# Designing a minibinder for a Lactococcus DUF2577 domain-containing protein

This site on the Lactococcus DUF2577 domain-containing protein poses a mixed chemical problem. Greasy leucines and isoleucines on a helix and neighboring strands lie beside arginines, lysines and acidic residues. A binder must cover the nonpolar surface without burying charges that have no partner.

Target sequence: MAGEWLIKKLTEQGGKDSQYSDVLFGTVTSDSPIEVLVGNNMPLPNSLINTGRFNKSRKVEIDGSESTILERLNKGDRVALLRGHGGQSFYILDKV

Starting 64-residue minibinder: SKEEMERALLEYFARIFKRNAPSHDEEEREKLRQLIKSALRGILKPYGVSPEEVDREFEELVNQ

Predicted complex (target, then binder):
Amino acid sequence: MAGEWLIKKLTEQGGKDSQYSDVLFGTVTSDSPIEVLVGNNMPLPNSLINTGRFNKSRKVEIDGSESTILERLNKGDRVALLRGHGGQSFYILDKV
Amino acid sequence: SKEEMERALLEYFARIFKRNAPSHDEEEREKLRQLIKSALRGILKPYGVSPEEVDREFEELVNQ
Repeated sequence: MAGEWLIKKLTEQGGKDSQYSDVLFGTVTSDSPIEVLVGNNMPLPNSLINTGRFNKSRKVEIDGSESTILERLNKGDRVALLRGHGGQSFYILDKV
Repeated sequence: SKEEMERALLEYFARIFKRNAPSHDEEEREKLRQLIKSALRGILKPYGVSPEEVDREFEELVNQ
């Protein structure tokens, strides 16, 4: 919420904008494999998507104990994405 | 205020970089770093923040 809200607020207040279009918002339409619909009309197939930290196990230490964190993307989740160089790859930043 | 929101945006993206950047793949880490900086520069440009200031502020937050 905070990240999406900040991006939208700052770009709206700028009036003109932009070209902040490197940040996009979409909905996860498939979770195996991950696919995302950006806006209402731009489906992104899995081959164009880097899931970032999601769907990857990460080990952390809490109070001397090792724990595994896995953050998943599920169908219906809303996400913010960065458009990669050339416009043909997309990096999932965060759930929004 | 706008200054507070601009700082919050920088802090948000620095946190995203720290959470997402792969520790064992410097090429991918650098690609993500540059994508984030490019987005920040674009969002903050209408507010008069120079690209150099964006880059410097972002790196300060990433390195703390």

All structures and binding outcomes here come from computation, not measurement. Each mutant is compared with the parent sequence, meaning the best design so far.

## Ile36→Leu

Q: Binder Ile36, in helix 2, grazes target Leu82. What's the likely effect of Ile36→Leu?

A: Likely no real change, so Ile36 stays. Leucine brushes target Leu82 and Leu93, and the two isomers probably offer similar nonpolar surface.

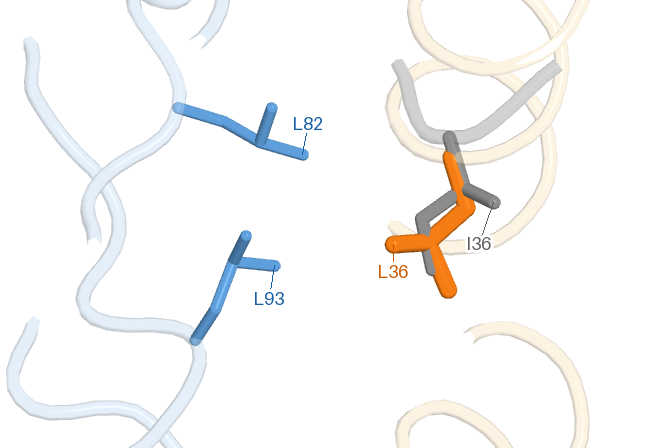
Ile36→Leu, with the old side chain gray, the new one orange, and target Leu82 and Leu93 blue. These views use one predicted model apiece and draw its polar contacts as dashes; the text follows the consensus of the predictions, so the two can differ.

## Leu35→Met

Q: Binder Leu35, in helix 2, rests against target Gly84. Claim: the Leu35→Met mutant and the parent sequence bind about equally. True or false?

A: True, as predicted here, and Leu35 stays. Methionine reaches target Leu82 as well as Gly84, but its flexibility may offset the added contact.

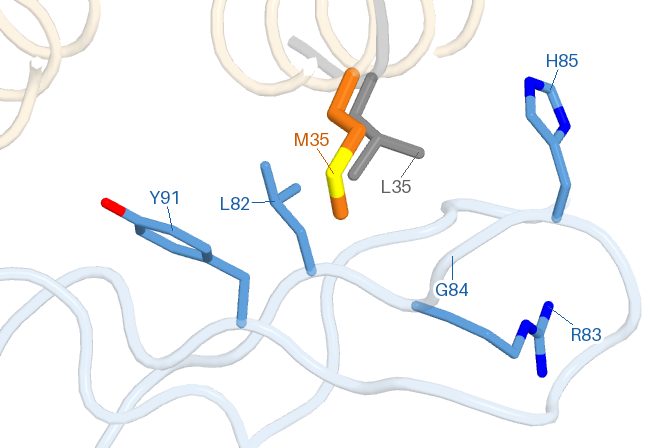
Leu35→Met beside target Leu82, Gly84 and His85.

## Met5→Leu

Q: Binder Met5, in helix 1, lies against target Leu6, Lys9 and Leu10. Is Met5→Leu deleterious to binding?

A: No, it is predicted to be neutral, and Met5 stays. Leucine meets the same residues, suggesting that either greasy chain serves.

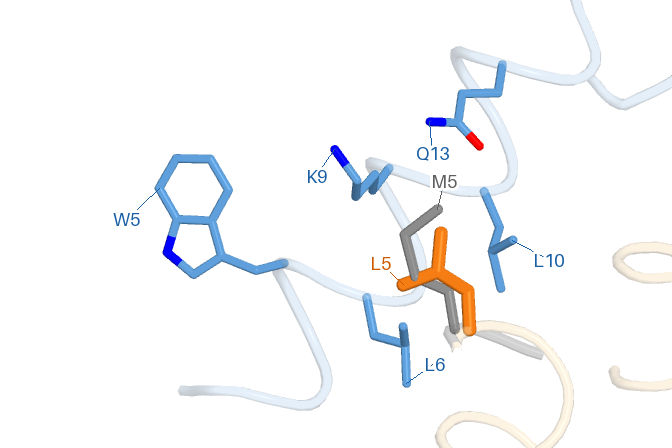
Met5→Leu near target Leu6, Lys9 and Leu10.

## Tyr12→Arg

Q: Binder Tyr12, in helix 1, covers target Gly3 and hydrogen-bonds to Asp94. What's the likely effect of Tyr12→Arg?

A: Likely a large loss in binding, so Tyr12 stays. The mutant cannot be placed reliably on the target. Arginine could in principle pair with aspartate, but probably cannot reproduce the fit of a rigid, hydroxyl-tipped ring.

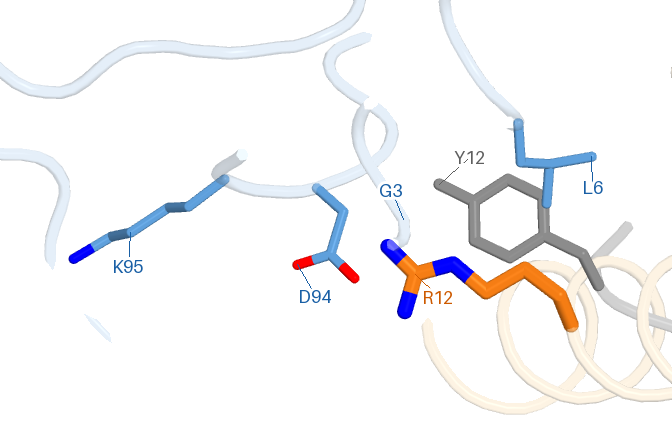
Tyr12→Arg with target Gly3, Leu6, Asp94 and Lys95.

## Phe13→Ala

Q: Binder Phe13, in helix 1, contacts target Ile7. Claim: the Phe13→Ala mutant and the parent sequence bind about equally. True or false?

A: False; the mutant is predicted to bind better and becomes the parent sequence. Alanine makes no lasting target contact. Elsewhere, binder Ser23 meets target Arg53, and binder His24 meets target Gly52 and hydrogen-bonds to Tyr91, while binder Glu28 loses its hydrogen bond to target Asn50. Removing the bulky ring may let the binder settle differently.

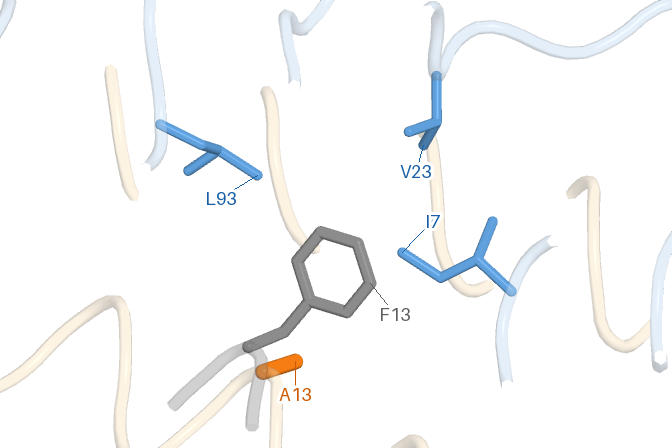
Phe13→Ala near target Ile7, Val23 and Leu93.

## Tyr47→Glu

Q: Binder Tyr47, in a loop, lies along target Leu10, Gln13 and Gly14, hydrogen-bonding to the backbone of Leu10 and Gly14. Is Tyr47→Glu deleterious?

A: Yes, severely so in the prediction, and Tyr47 stays. No dependable complex emerges. Glutamate lacks both the ring and the hydrogen-bond donor, and its charge probably suits this helical surface poorly.

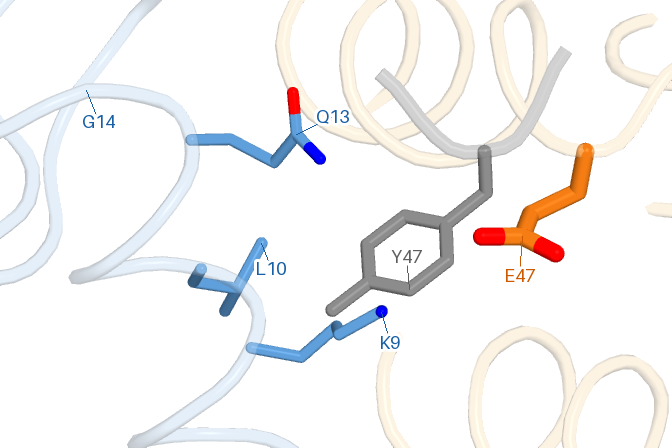
Tyr47→Glu beside target Leu10, Gln13 and Gly14.

## Ser38→Phe

Q: Binder Ser38, in helix 2, lightly contacts target Asp22 and His85. What's the likely effect of Ser38→Phe?

A: Likely no real change, so Ser38 stays. The ring leans on target His85, perhaps too exposed there to add much.

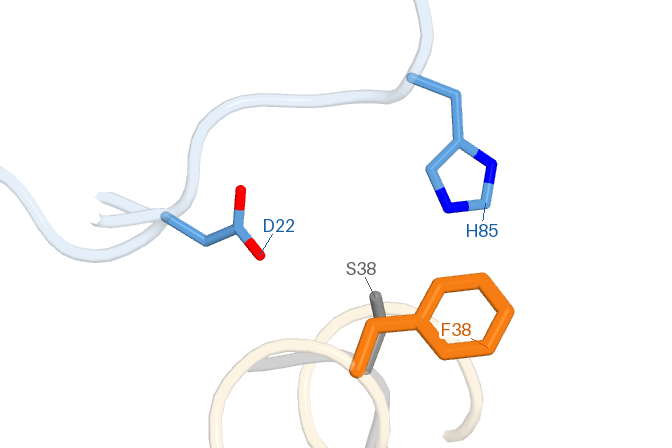
Ser38→Phe with target Asp22 and His85.

## Leu32→Met

Q: Binder Leu32, in helix 2, presses against target Tyr91. Claim: the Leu32→Met mutant and the parent sequence bind about equally. True or false?

A: False; predicted binding is far worse, and Leu32 stays. The mutant's placement is uncertain, so contacts cannot explain the size of the loss. Leucine's branched shape may matter against the target's ring.

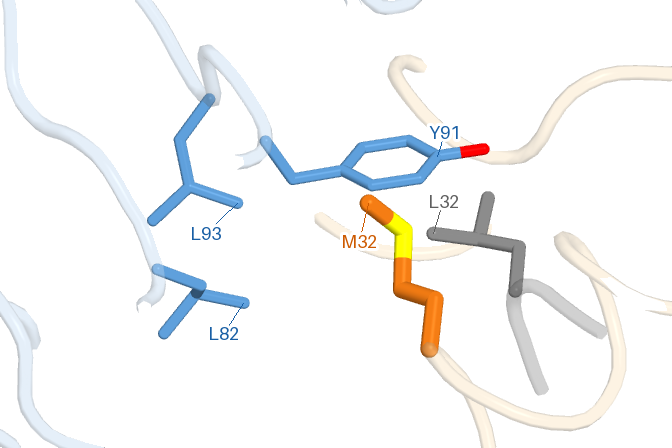
Leu32→Met near target Leu82, Tyr91 and Leu93.

## Ala39→Phe

Q: Binder Ala39, in helix 2, only skims target Asp22, Val23 and Leu82. Is Ala39→Phe deleterious?

A: Yes, it is predicted to be deleterious, and Ala39 stays. Phenylalanine engages those residues plus target Ile7 and Ser21, so the contacts alone do not explain the loss. The ring may crowd the interface or shield target Asp22 from water.

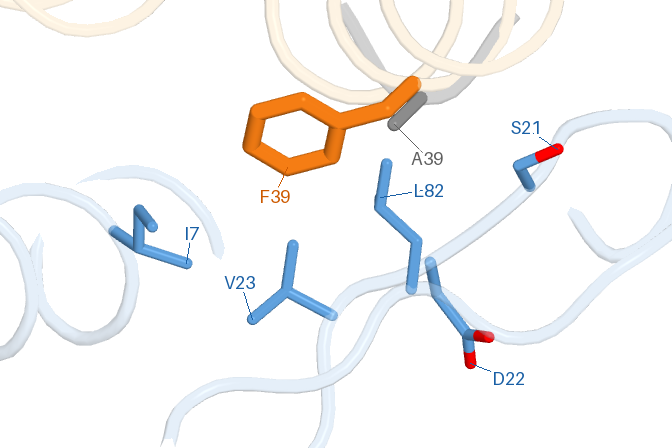
Ala39→Phe among target Ile7, Ser21, Asp22, Val23 and Leu82.

## Tyr12→Phe

Q: In the current parent sequence, binder Tyr12 rests on target Gly3. What's the likely effect of Tyr12→Phe?

A: Likely a large loss in binding, so Tyr12 stays. The mutant has no trustworthy bound arrangement. Only the hydroxyl is removed, which suggests that its hydrogen bond to target Asp94 matters, although that bond appears in the starting model and not in this parent's.

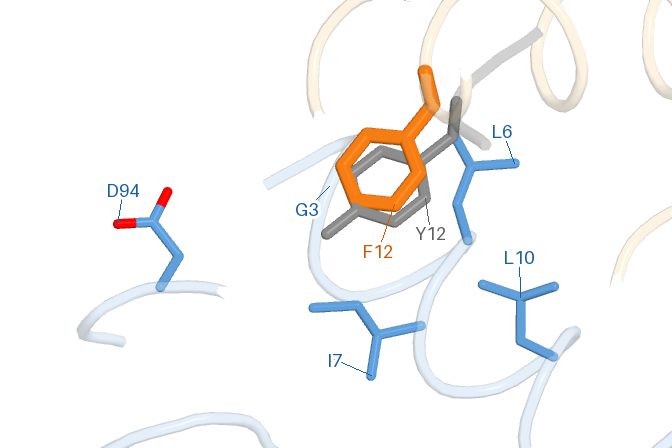
Tyr12→Phe with target Gly3, Leu6, Ile7 and Asp94.

## Asn20→Trp

Q: Binder Asn20, in helix 1, touches target Arg53 and hydrogen-bonds to the backbone of target Leu93. Claim: the Asn20→Trp mutant and the parent sequence bind about equally. True or false?

A: False; computed binding is far worse, and Asn20 stays. The binder finds no convincing position. Tryptophan is probably too large for a spot where a small amide reaches the target backbone.

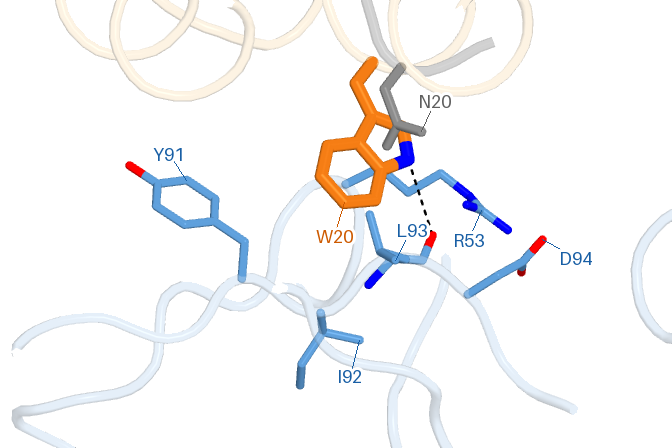
Asn20→Trp beside target Arg53, Tyr91 and Leu93.

## His24→Gln

Q: Binder His24, in a loop, sits against target Gly52 and Tyr91 and hydrogen-bonds to the latter. Is His24→Gln deleterious?

A: Yes, the predicted loss is large, and His24 stays. Glutamine keeps the hydrogen bond but loses the packing, suggesting that histidine's flat ring matters alongside its polarity.

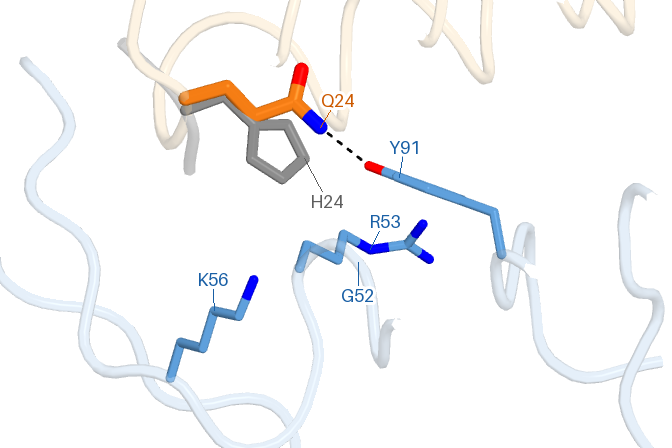
His24→Gln near target Gly52, Arg53 and Tyr91.

## Ile16→Ala

Q: Binder Ile16, in helix 1, contacts target Leu93 and Asp94. What's the likely effect of Ile16→Ala?

A: Likely a gain in binding, and the mutation is carried forward. Alanine still touches target Leu93 but leaves Asp94, and binder Arg19 switches its salt bridge from target Glu71 to Asp94. A smaller side chain may relieve crowding beside the acidic group.

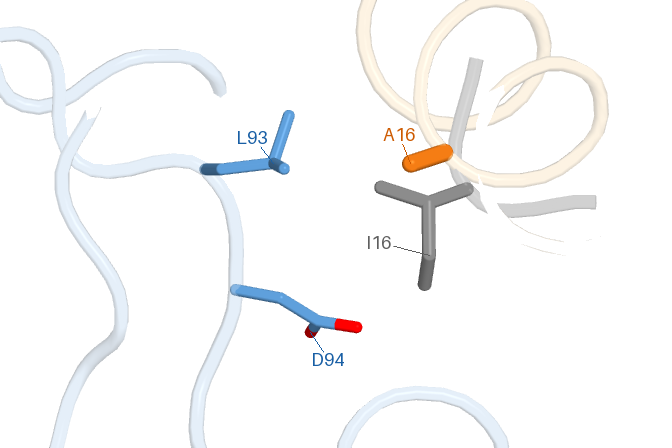
Ile16→Ala with target Leu93 and Asp94.

## Ser23→Phe

Q: Binder Ser23, at the end of helix 1, touches target Arg53. Claim: the Ser23→Phe mutant and the parent sequence bind about equally. True or false?

A: False; the mutant is expected to bind better and becomes the parent sequence. Phenylalanine spans target Arg53, Lys56 and Arg58, while binder Arg19 returns to target Glu71. The long carbon chains and positive tips of these basic target residues can both favor an aromatic face, which probably explains the gain.

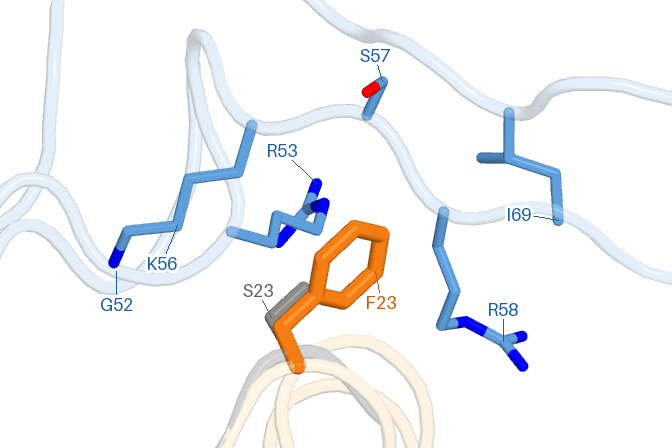
Ser23→Phe among target Arg53, Lys56 and Arg58.

## Phe23→Arg

Q: Binder Phe23 now nestles against target Arg53, Lys56 and Arg58. Is Phe23→Arg deleterious?

A: Yes, modelled binding falls sharply, and Phe23 stays. Arginine touches target Arg53 and Arg58 but loses Lys56. Its positive charge lies close to that of Arg58, probably adding repulsion to the loss of the ring.

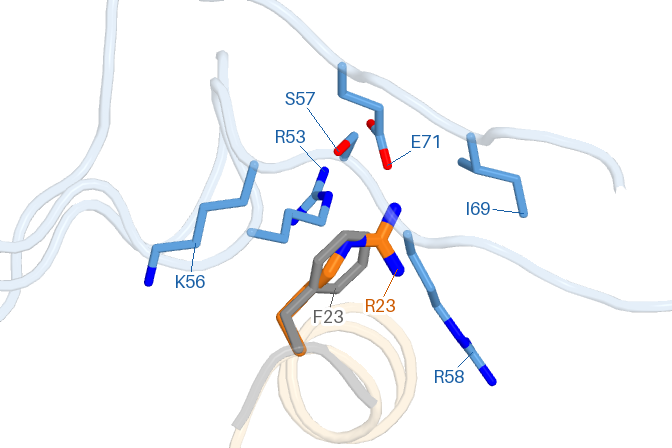
Phe23→Arg near target Arg53, Lys56, Arg58 and Glu71.

## His24→Asn

Q: Binder His24 still contacts target Gly52 and Tyr91, with a hydrogen bond to Tyr91. What's the likely effect of His24→Asn?

A: Likely a loss in binding, so His24 stays. As with glutamine, the hydrogen bond survives without the packing, and binder Ile36 also loses contact with target Leu93. Neither amide seems able to replace the ring.

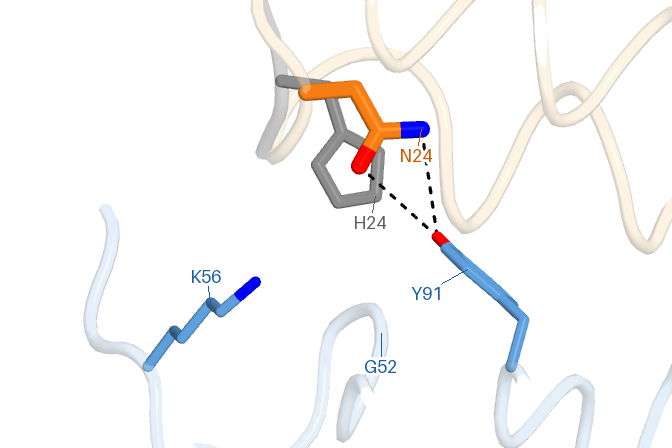
His24→Asn beside target Gly52, Lys56 and Tyr91.

## Phe23→Asp

Q: Binder Phe23 faces the positively charged target Arg53, Lys56 and Arg58. Claim: the Phe23→Asp mutant and the parent sequence bind about equally. True or false?

A: False; predicted binding is far worse, and Phe23 stays. Aspartate touches target Arg53 and forms a salt bridge with Arg58, but misses Lys56. Binder Pro22 and Ile36 also lose their contacts with target Arg58 and Leu93, respectively. Charge pairing apparently cannot repay the lost packing.

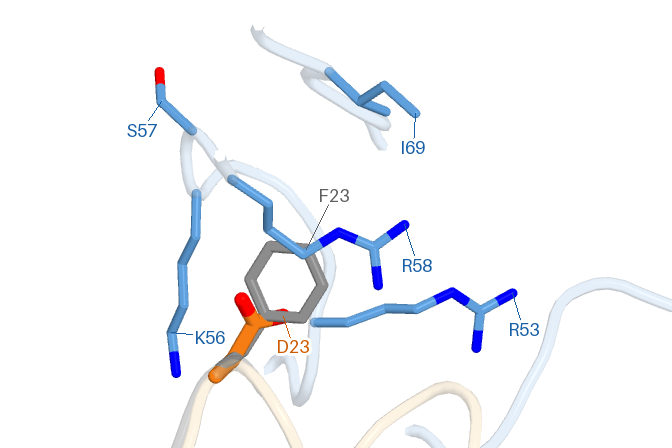
Phe23→Asp with target Arg53, Lys56 and Arg58.

## Arg19→Gln

Q: Binder Arg19, in helix 1, forms a salt bridge with target Glu71 and lies against the like-charged target Arg53. Is Arg19→Gln deleterious?

A: No, it is predicted to be neutral, and Arg19 stays. Glutamine still touches target Arg53. Losing an attraction and a repulsion together may leave the balance unchanged.

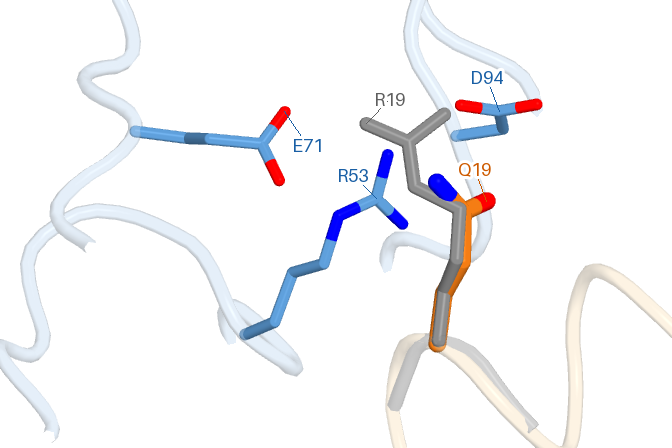
Arg19→Gln near target Arg53, Glu71 and Asp94.

## Phe13→Ala, Ile16→Ala and Ser23→Phe together

The best design carries these three mutations. Its interface is modelled with confidence, and it is predicted to bind far better than the start.

Final sequence: SKEEMERALLEYAARAFKRNAPFHDEEEREKLRQLIKSALRGILKPYGVSPEEVDREFEELVNQ

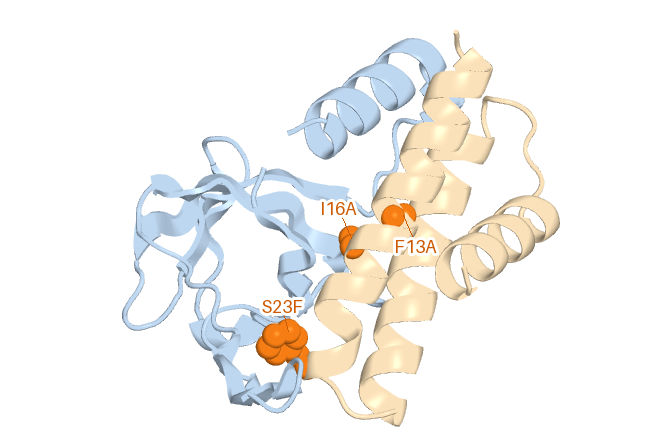
The final complex, with the target pale blue, the binder pale orange and the side chains that differ from the start as orange spheres.

The predictions favor an interface carried by binder Tyr12, Asn20, Phe23, His24, Leu32 and Tyr47. The tyrosines combine rings with hydrogen bonds, Tyr12 at target Gly3 and Asp94, and Tyr47 at target Leu10 and Gly14. Around target Tyr91, the preferred binder side chains are a small amide at 20, a polar ring at 24 and branched leucine at 32. The target's basic patch of Arg53, Lys56 and Arg58 favors an aromatic ring at binder position 23.

Alanine is favored over the larger starting residues at binder positions 13 and 16, and over phenylalanine at 39. Positions 5, 19, 35, 36 and 38 tolerate the mutations tried. The predictions argue against either charge at 23, bulk at 20, and even mild-looking replacements at 12, 24 and 32 that give up a hydroxyl, a ring or a branch.